The site on prefoldin subunit 4 from Prymnesiaceae posed a problem of mixed chemistry. Its helices placed leucine, isoleucine and tryptophan side chains among polar and charged ones, so a binder had to cover nonpolar surface while compensating any polar groups that it shielded from water.

Target sequence: MGDDDVEVRWEDQQKINTFGRLNTRMHDLEDEIKEKVSKSELLDDAANEIILADDDELIRYVFGECYFEVSKDRADELLEEQKAKVDEEVETLKKELGGINDTLTNLKKQLYARFGGNINLEE

Starting binder, a 116-residue nanobody: EVKLVESGGGLVQPGGSLRLSCAASGSKSSPVLWGWYRQTPGKQRDLVADILERGDADYGDSVKGRFTISRDNTKNTVYLQMNSLKPEDTAVYYCYGFGIGEGFYWGQGTQVTVSS

All structures and binding effects described here were predicted by computation, and none was measured. Residues were numbered sequentially along each chain, not by an antibody scheme.

In the starting model, the nanobody's framework lay against target Trp10 and Gln14. Of its three binding loops, CDR1 and CDR2 gathered around target Arg21, while CDR3 reached target Thr103 and Leu107. Each round compared one substitution with the best design so far, termed the reference.

## Round 1: p.Arg54Gly

The CDR2 substitution p.Arg54Gly ranked higher and became the reference. The arginine had grazed target Arg25, whereas glycine lay at the edge of target Glu96. The pose shifted, binder Glu53 lost its close approach to the like-charged Glu96, and binder Asp56 settled against Arg25. Reduced charge repulsion was a plausible cause, although several other contacts also changed.

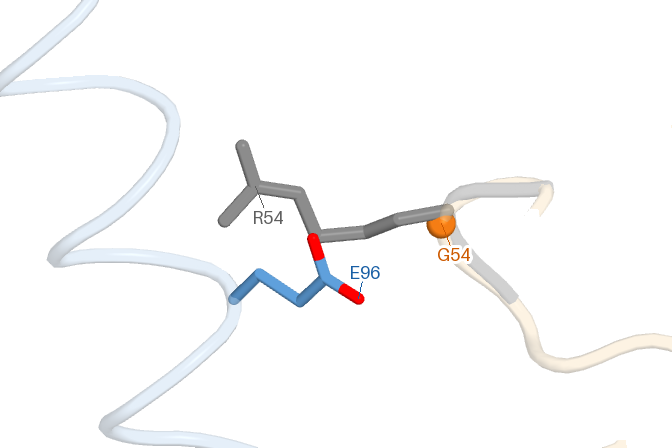
p.Arg54Gly near target Glu96, with the earlier binder superposed on the new pose (old side chain gray, new residue orange, target blue). Throughout, dashed lines are the polar contacts of just the one model drawn; the text follows the consensus of the predictions, so the two can differ.

## Round 2: p.Asp50Gln

In CDR2, p.Asp50Gln was predicted to be severely damaging. Aspartate had formed a salt bridge with target Arg21, and the glutamine variant could not be placed reliably on the target. Loss of the negative charge, the longer side chain, or both may have been responsible.

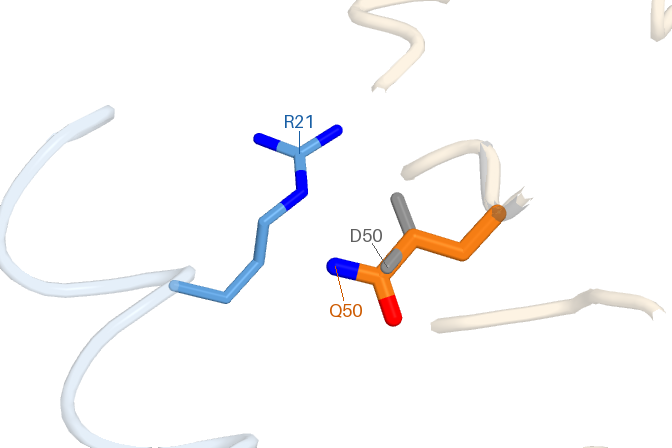
p.Asp50Gln beside target Arg21, with the variant superposed on the earlier pose.

## Round 3: p.Val32Leu

The CDR1 substitution p.Val32Leu left the ranking essentially unchanged and was not kept. Leucine preserved valine's contact with target Thr103 and also reached target Leu22, but the added nonpolar contact brought no evident benefit.

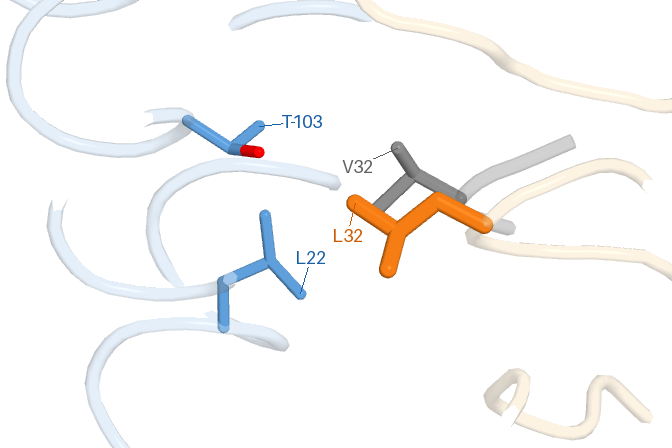
p.Val32Leu with target Leu22 and Thr103.

## Round 4: p.Asp50Glu

With p.Asp50Glu in CDR2, the design ranked far lower. No dependable pose emerged, although glutamate retained the charge that had paired aspartate with target Arg21. Charge alone therefore seemed insufficient, and the extra methylene group may have misplaced the carboxylate.

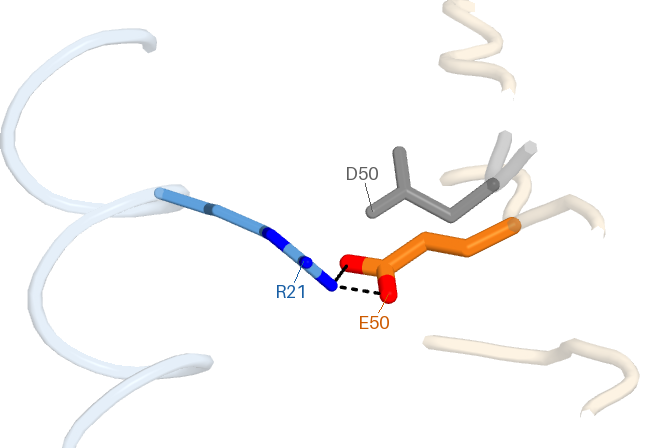
p.Asp50Glu beside target Arg21.

## Round 5: p.Glu102Gly

The CDR3 substitution p.Glu102Gly was predicted to be tolerated, and the reference stood. Glutamate had lacked a steady partner, whereas the glycine backbone formed a hydrogen bond with target Gln110. Binder Ile100 meanwhile lost contact with target Thr103 and Asn106, possibly offsetting the gain.

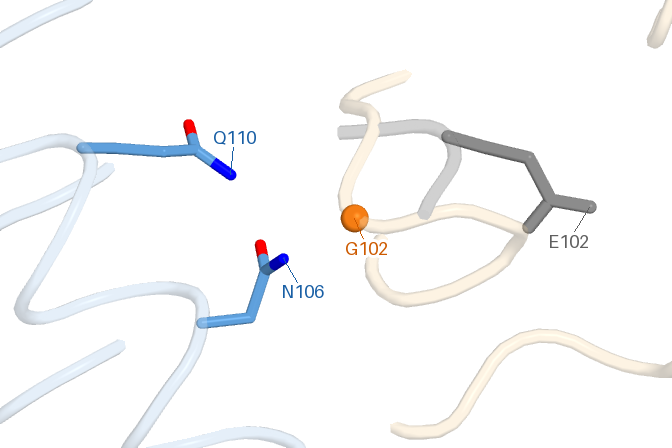
p.Glu102Gly near target Asn106 and Gln110, with the earlier binder superposed on the new pose.

## Round 6: p.Phe98Ile

In CDR3, p.Phe98Ile was predicted to be advantageous and was carried forward. Isoleucine kept phenylalanine's contacts with target Thr18 and Leu107 and added target Thr103. Binder Val32 now met target Ile100, and binder Phe104 met Leu107, although the hydrogen bond from binder Tyr37 to target Gln14 was among the losses. The smaller, branched side chain probably fitted better between the helices and let its neighbours approach.

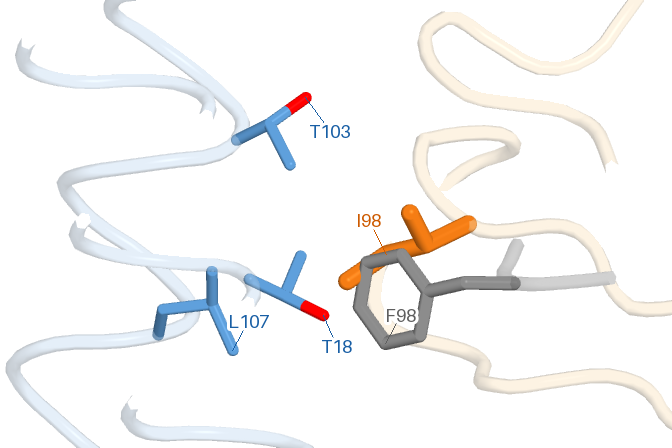
p.Phe98Ile among target Thr18, Thr103 and Leu107.

## Round 7: p.Val32Leu

Applied to the new reference, p.Val32Leu ranked lower. Valine had rested against target Gly99 and Ile100. Leucine kept the latter contact but exchanged the former for target Leu22 and Thr103, while binder Ile98 lost target Leu107. Because the same substitution had been tolerated alongside binder Phe98, leucine may have competed for space with the newly introduced isoleucine.

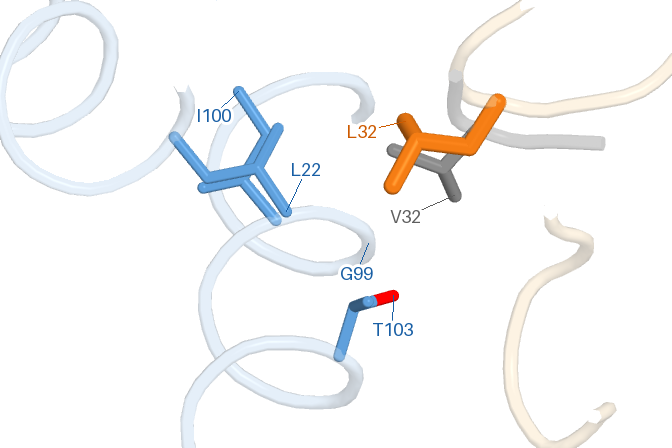
p.Val32Leu with target Leu22, Gly99, Ile100 and Thr103.

## Round 8: p.Glu102Ser

The CDR3 variant p.Glu102Ser ranked about level with the reference and was not adopted. Glutamate had by now acquired a salt bridge with target Lys109, which serine replaced with a backbone hydrogen bond to target Gln110. The two arrangements appeared to be of similar value.

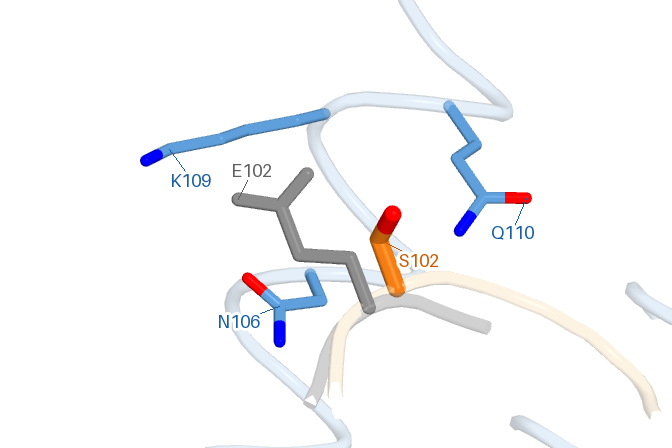
p.Glu102Ser near target Asn106, Lys109 and Gln110.

## Round 9: p.Leu52Asp

Introducing p.Leu52Asp into CDR2 gave a design that ranked far lower. Leucine had lain against target Arg21 and Arg25, but the variant yielded no trustworthy pose. Arginine carries a hydrocarbon stem beneath its charged tip, and this position probably needed to cover those stems. Another carboxylate near binder Asp50 and Asp56 may also have introduced repulsion.

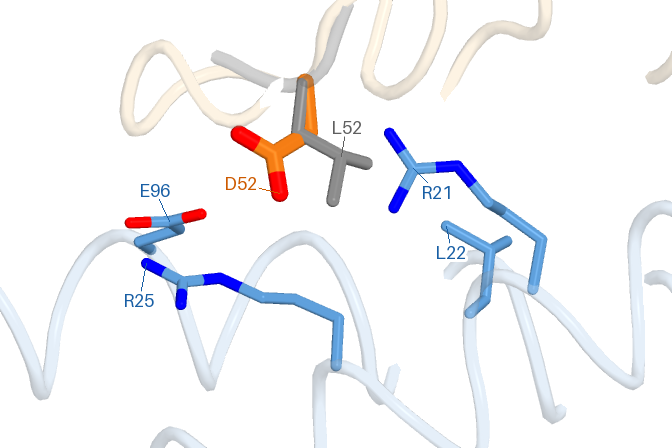
p.Leu52Asp with target Arg21, Leu22, Arg25 and Glu96, the variant superposed on the earlier pose.

## Round 10: p.Gly99Asn

The CDR3 substitution p.Gly99Asn was predicted to be damaging. Glycine had only brushed target Thr103, and asparagine made no persistent contact, so the contacts did not explain the result. The loop may have depended on glycine's small size or backbone freedom.

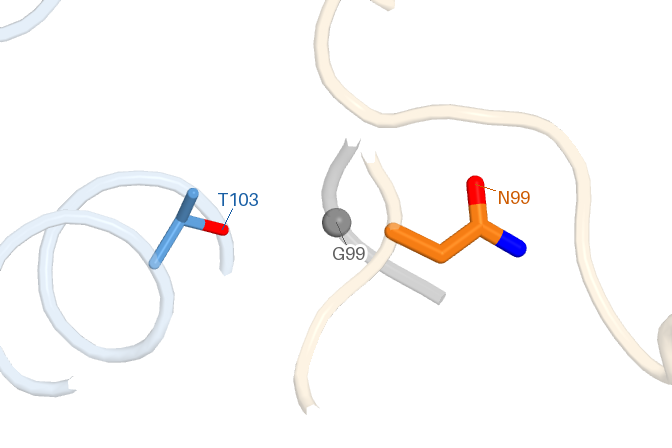
p.Gly99Asn near target Thr103.

## Round 11: p.Asp58Asn

In CDR2, p.Asp58Asn made no appreciable difference, and the reference was retained. Acid and amide both lay against target Arg21, suggesting that a charge was dispensable at this position.

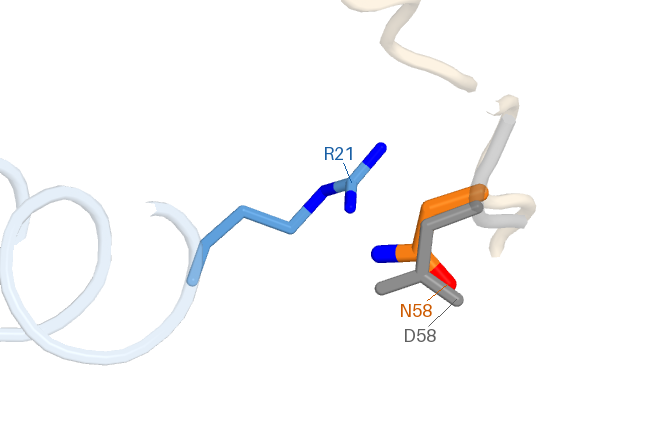
p.Asp58Asn beside target Arg21.

## Round 12: p.Leu33Asn

The design carrying p.Leu33Asn in CDR1 ranked lower. Leucine had made only glancing contact with target Thr18, Arg21 and Leu22, whereas asparagine pressed against Thr18 and formed a hydrogen bond with it. However, the pose shifted, and despite other gains, binder Val32, Gln44 and Leu52 parted from target Ile100, Trp10 and Arg25, respectively. The new polar interactions apparently did not repay the disturbed packing.

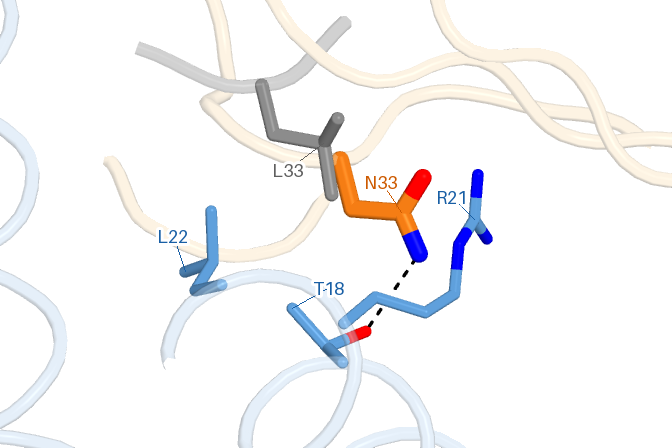
p.Leu33Asn with target Thr18, Arg21 and Leu22.

## Round 13: p.Asp58Glu

The CDR2 substitution p.Asp58Glu was predicted to be tolerated but did not displace the reference. Glutamate kept the contact with target Arg21 and added a salt bridge. That arginine was already paired with binder Asp50 and Asp56, so a further acidic partner probably had little to offer.

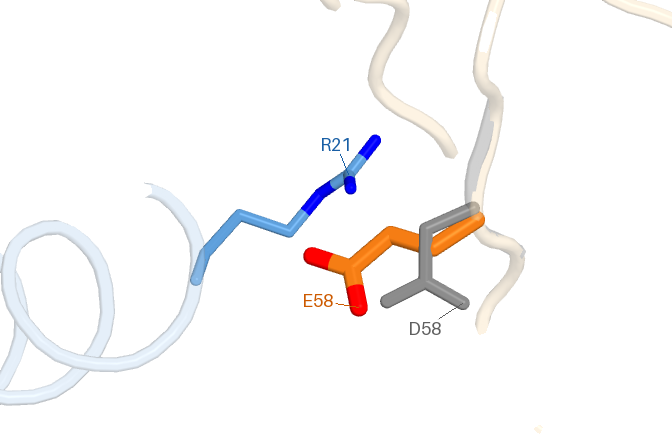
p.Asp58Glu beside target Arg21.

## Round 14: p.Asp50Glu

Repeated on the current reference, p.Asp50Glu ranked lower. This time glutamate reproduced aspartate's salt bridge with target Arg21, and binder Asp58 gained one too, while binder Asp56 lost contact with target Arg25. The penalty was milder than in round 4, but again suggested that the shorter acid better suited the local geometry.

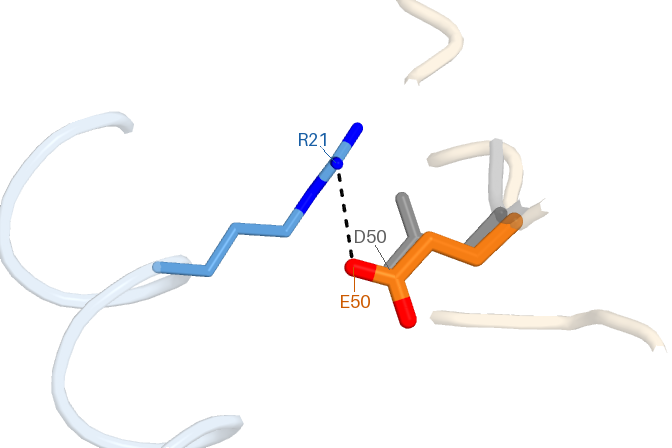
p.Asp50Glu with target Arg21.

## Round 15: p.Ala57Trp

With p.Ala57Trp in CDR2, the ranking scarcely moved, and alanine was retained. Both residues merely skimmed target Arg21, so the large indole ring presumably pointed away from the interface.

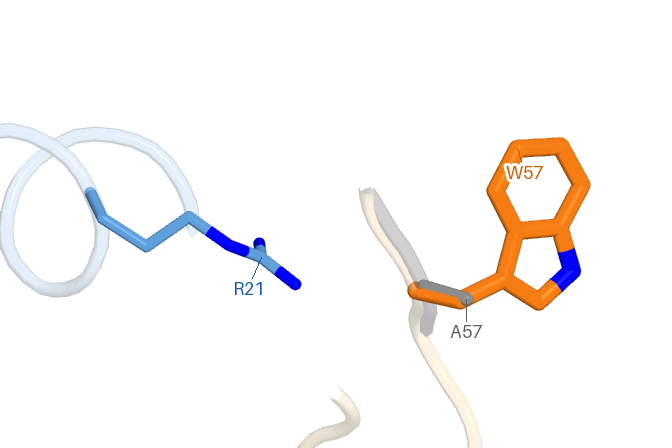
p.Ala57Trp near target Arg21.

## Round 16: p.Glu102Asn

In CDR3, p.Glu102Asn was predicted to be neutral and was not carried forward. Asparagine gave up the salt bridge with target Lys109 and leaned on target Asn106. Together with the glycine and serine variants, this implied that the bridge contributed little net benefit, as is common for ion pairs exposed to water.

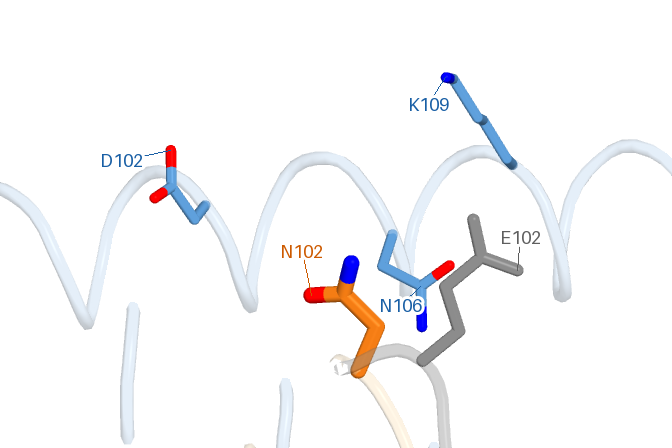
p.Glu102Asn near target Asp102, Asn106 and Lys109.

## Round 17: p.Leu52Phe

The CDR2 variant p.Leu52Phe ranked higher and replaced the reference. Phenylalanine preserved leucine's contacts with target Arg21 and Arg25 and extended to target Leu22 and Ile100. The backbone of binder Gly54 also gained a hydrogen bond to target Glu96, although binder Ile98 lost target Leu107. The aromatic ring probably suited this patch because it could lie along the arginines while reaching the nonpolar residues beside them.

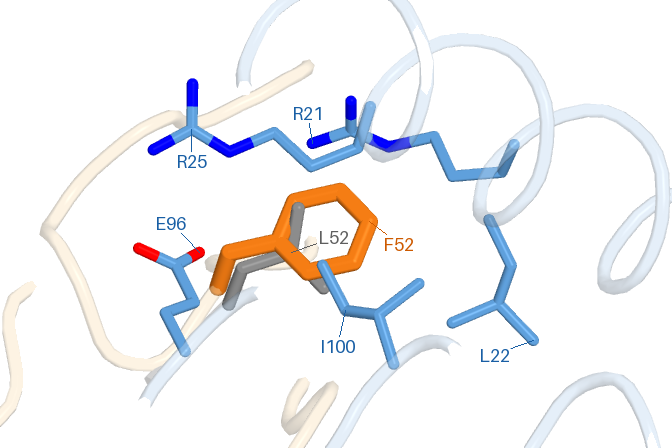
p.Leu52Phe among target Arg21, Leu22, Arg25, Glu96 and Ile100.

## Round 18: p.Asp58Asn

On the updated reference, p.Asp58Asn again ranked about the same and was not kept. Asparagine made fuller contact with target Arg21 than the marginally placed aspartate, consistent with a permissive position at the rim of the interface.

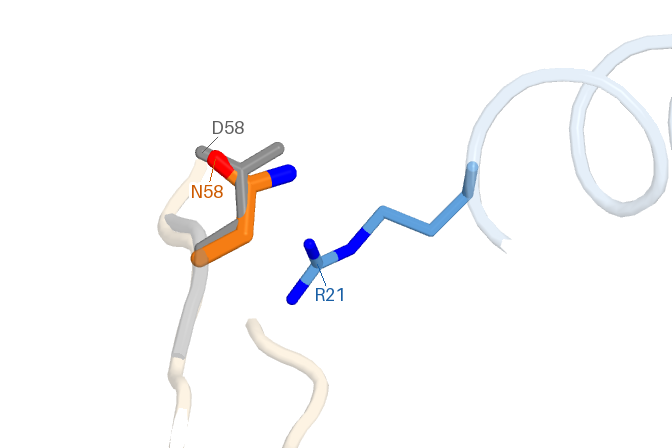
p.Asp58Asn with target Arg21.

## The final design

The best design combined p.Arg54Gly, p.Phe98Ile and p.Leu52Phe. It ranked far higher than the starting nanobody, and its interface was predicted with confidence.

Final sequence: EVKLVESGGGLVQPGGSLRLSCAASGSKSSPVLWGWYRQTPGKQRDLVADIFEGGDADYGDSVKGRFTISRDNTKNTVYLQMNSLKPEDTAVYYCYGIGIGEGFYWGQGTQVTVSS

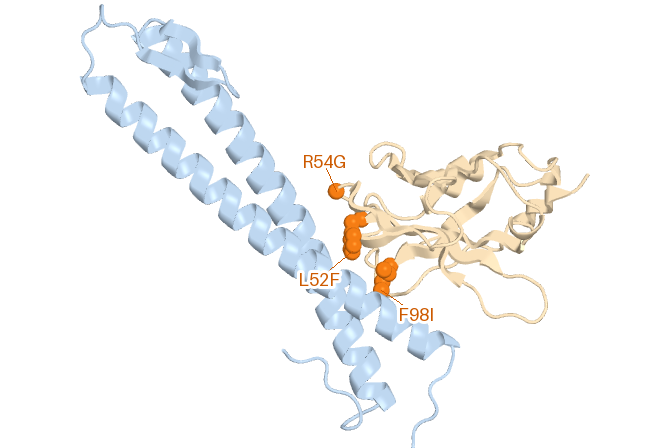
The final complex, with the target pale blue, the binder pale orange and the side chains that differ from the start as orange spheres.

The predictions favored a binder that met target Arg21 with both charge and nonpolar surface. Binder Asp50 and Asp56 supplied the salt bridges, with aspartate preferred at position 50, while aromatic Phe52 spanned target Arg21, Leu22, Arg25 and Ile100. Compact, branched side chains at binder positions 32 and 98 suited the adjoining helical surface, and glycine was preferred to the alternatives examined at binder positions 54 and 99. Binder Tyr37, Gln44, Arg45, Tyr96 and Trp106 covered the patch formed by target Trp10 and Gln14, and binder Phe104 covered target Lys15 and Leu107, although none of these was varied.

The predictions disfavored a longer side chain at binder position 50, aspartate at 52, asparagine at 33, and leucine at 32 once Ile98 was present. Binder positions 57, 58 and 102 accepted every substitution tried, but additional hydrogen bonds or salt bridges at the latter two brought no predicted gain in binding.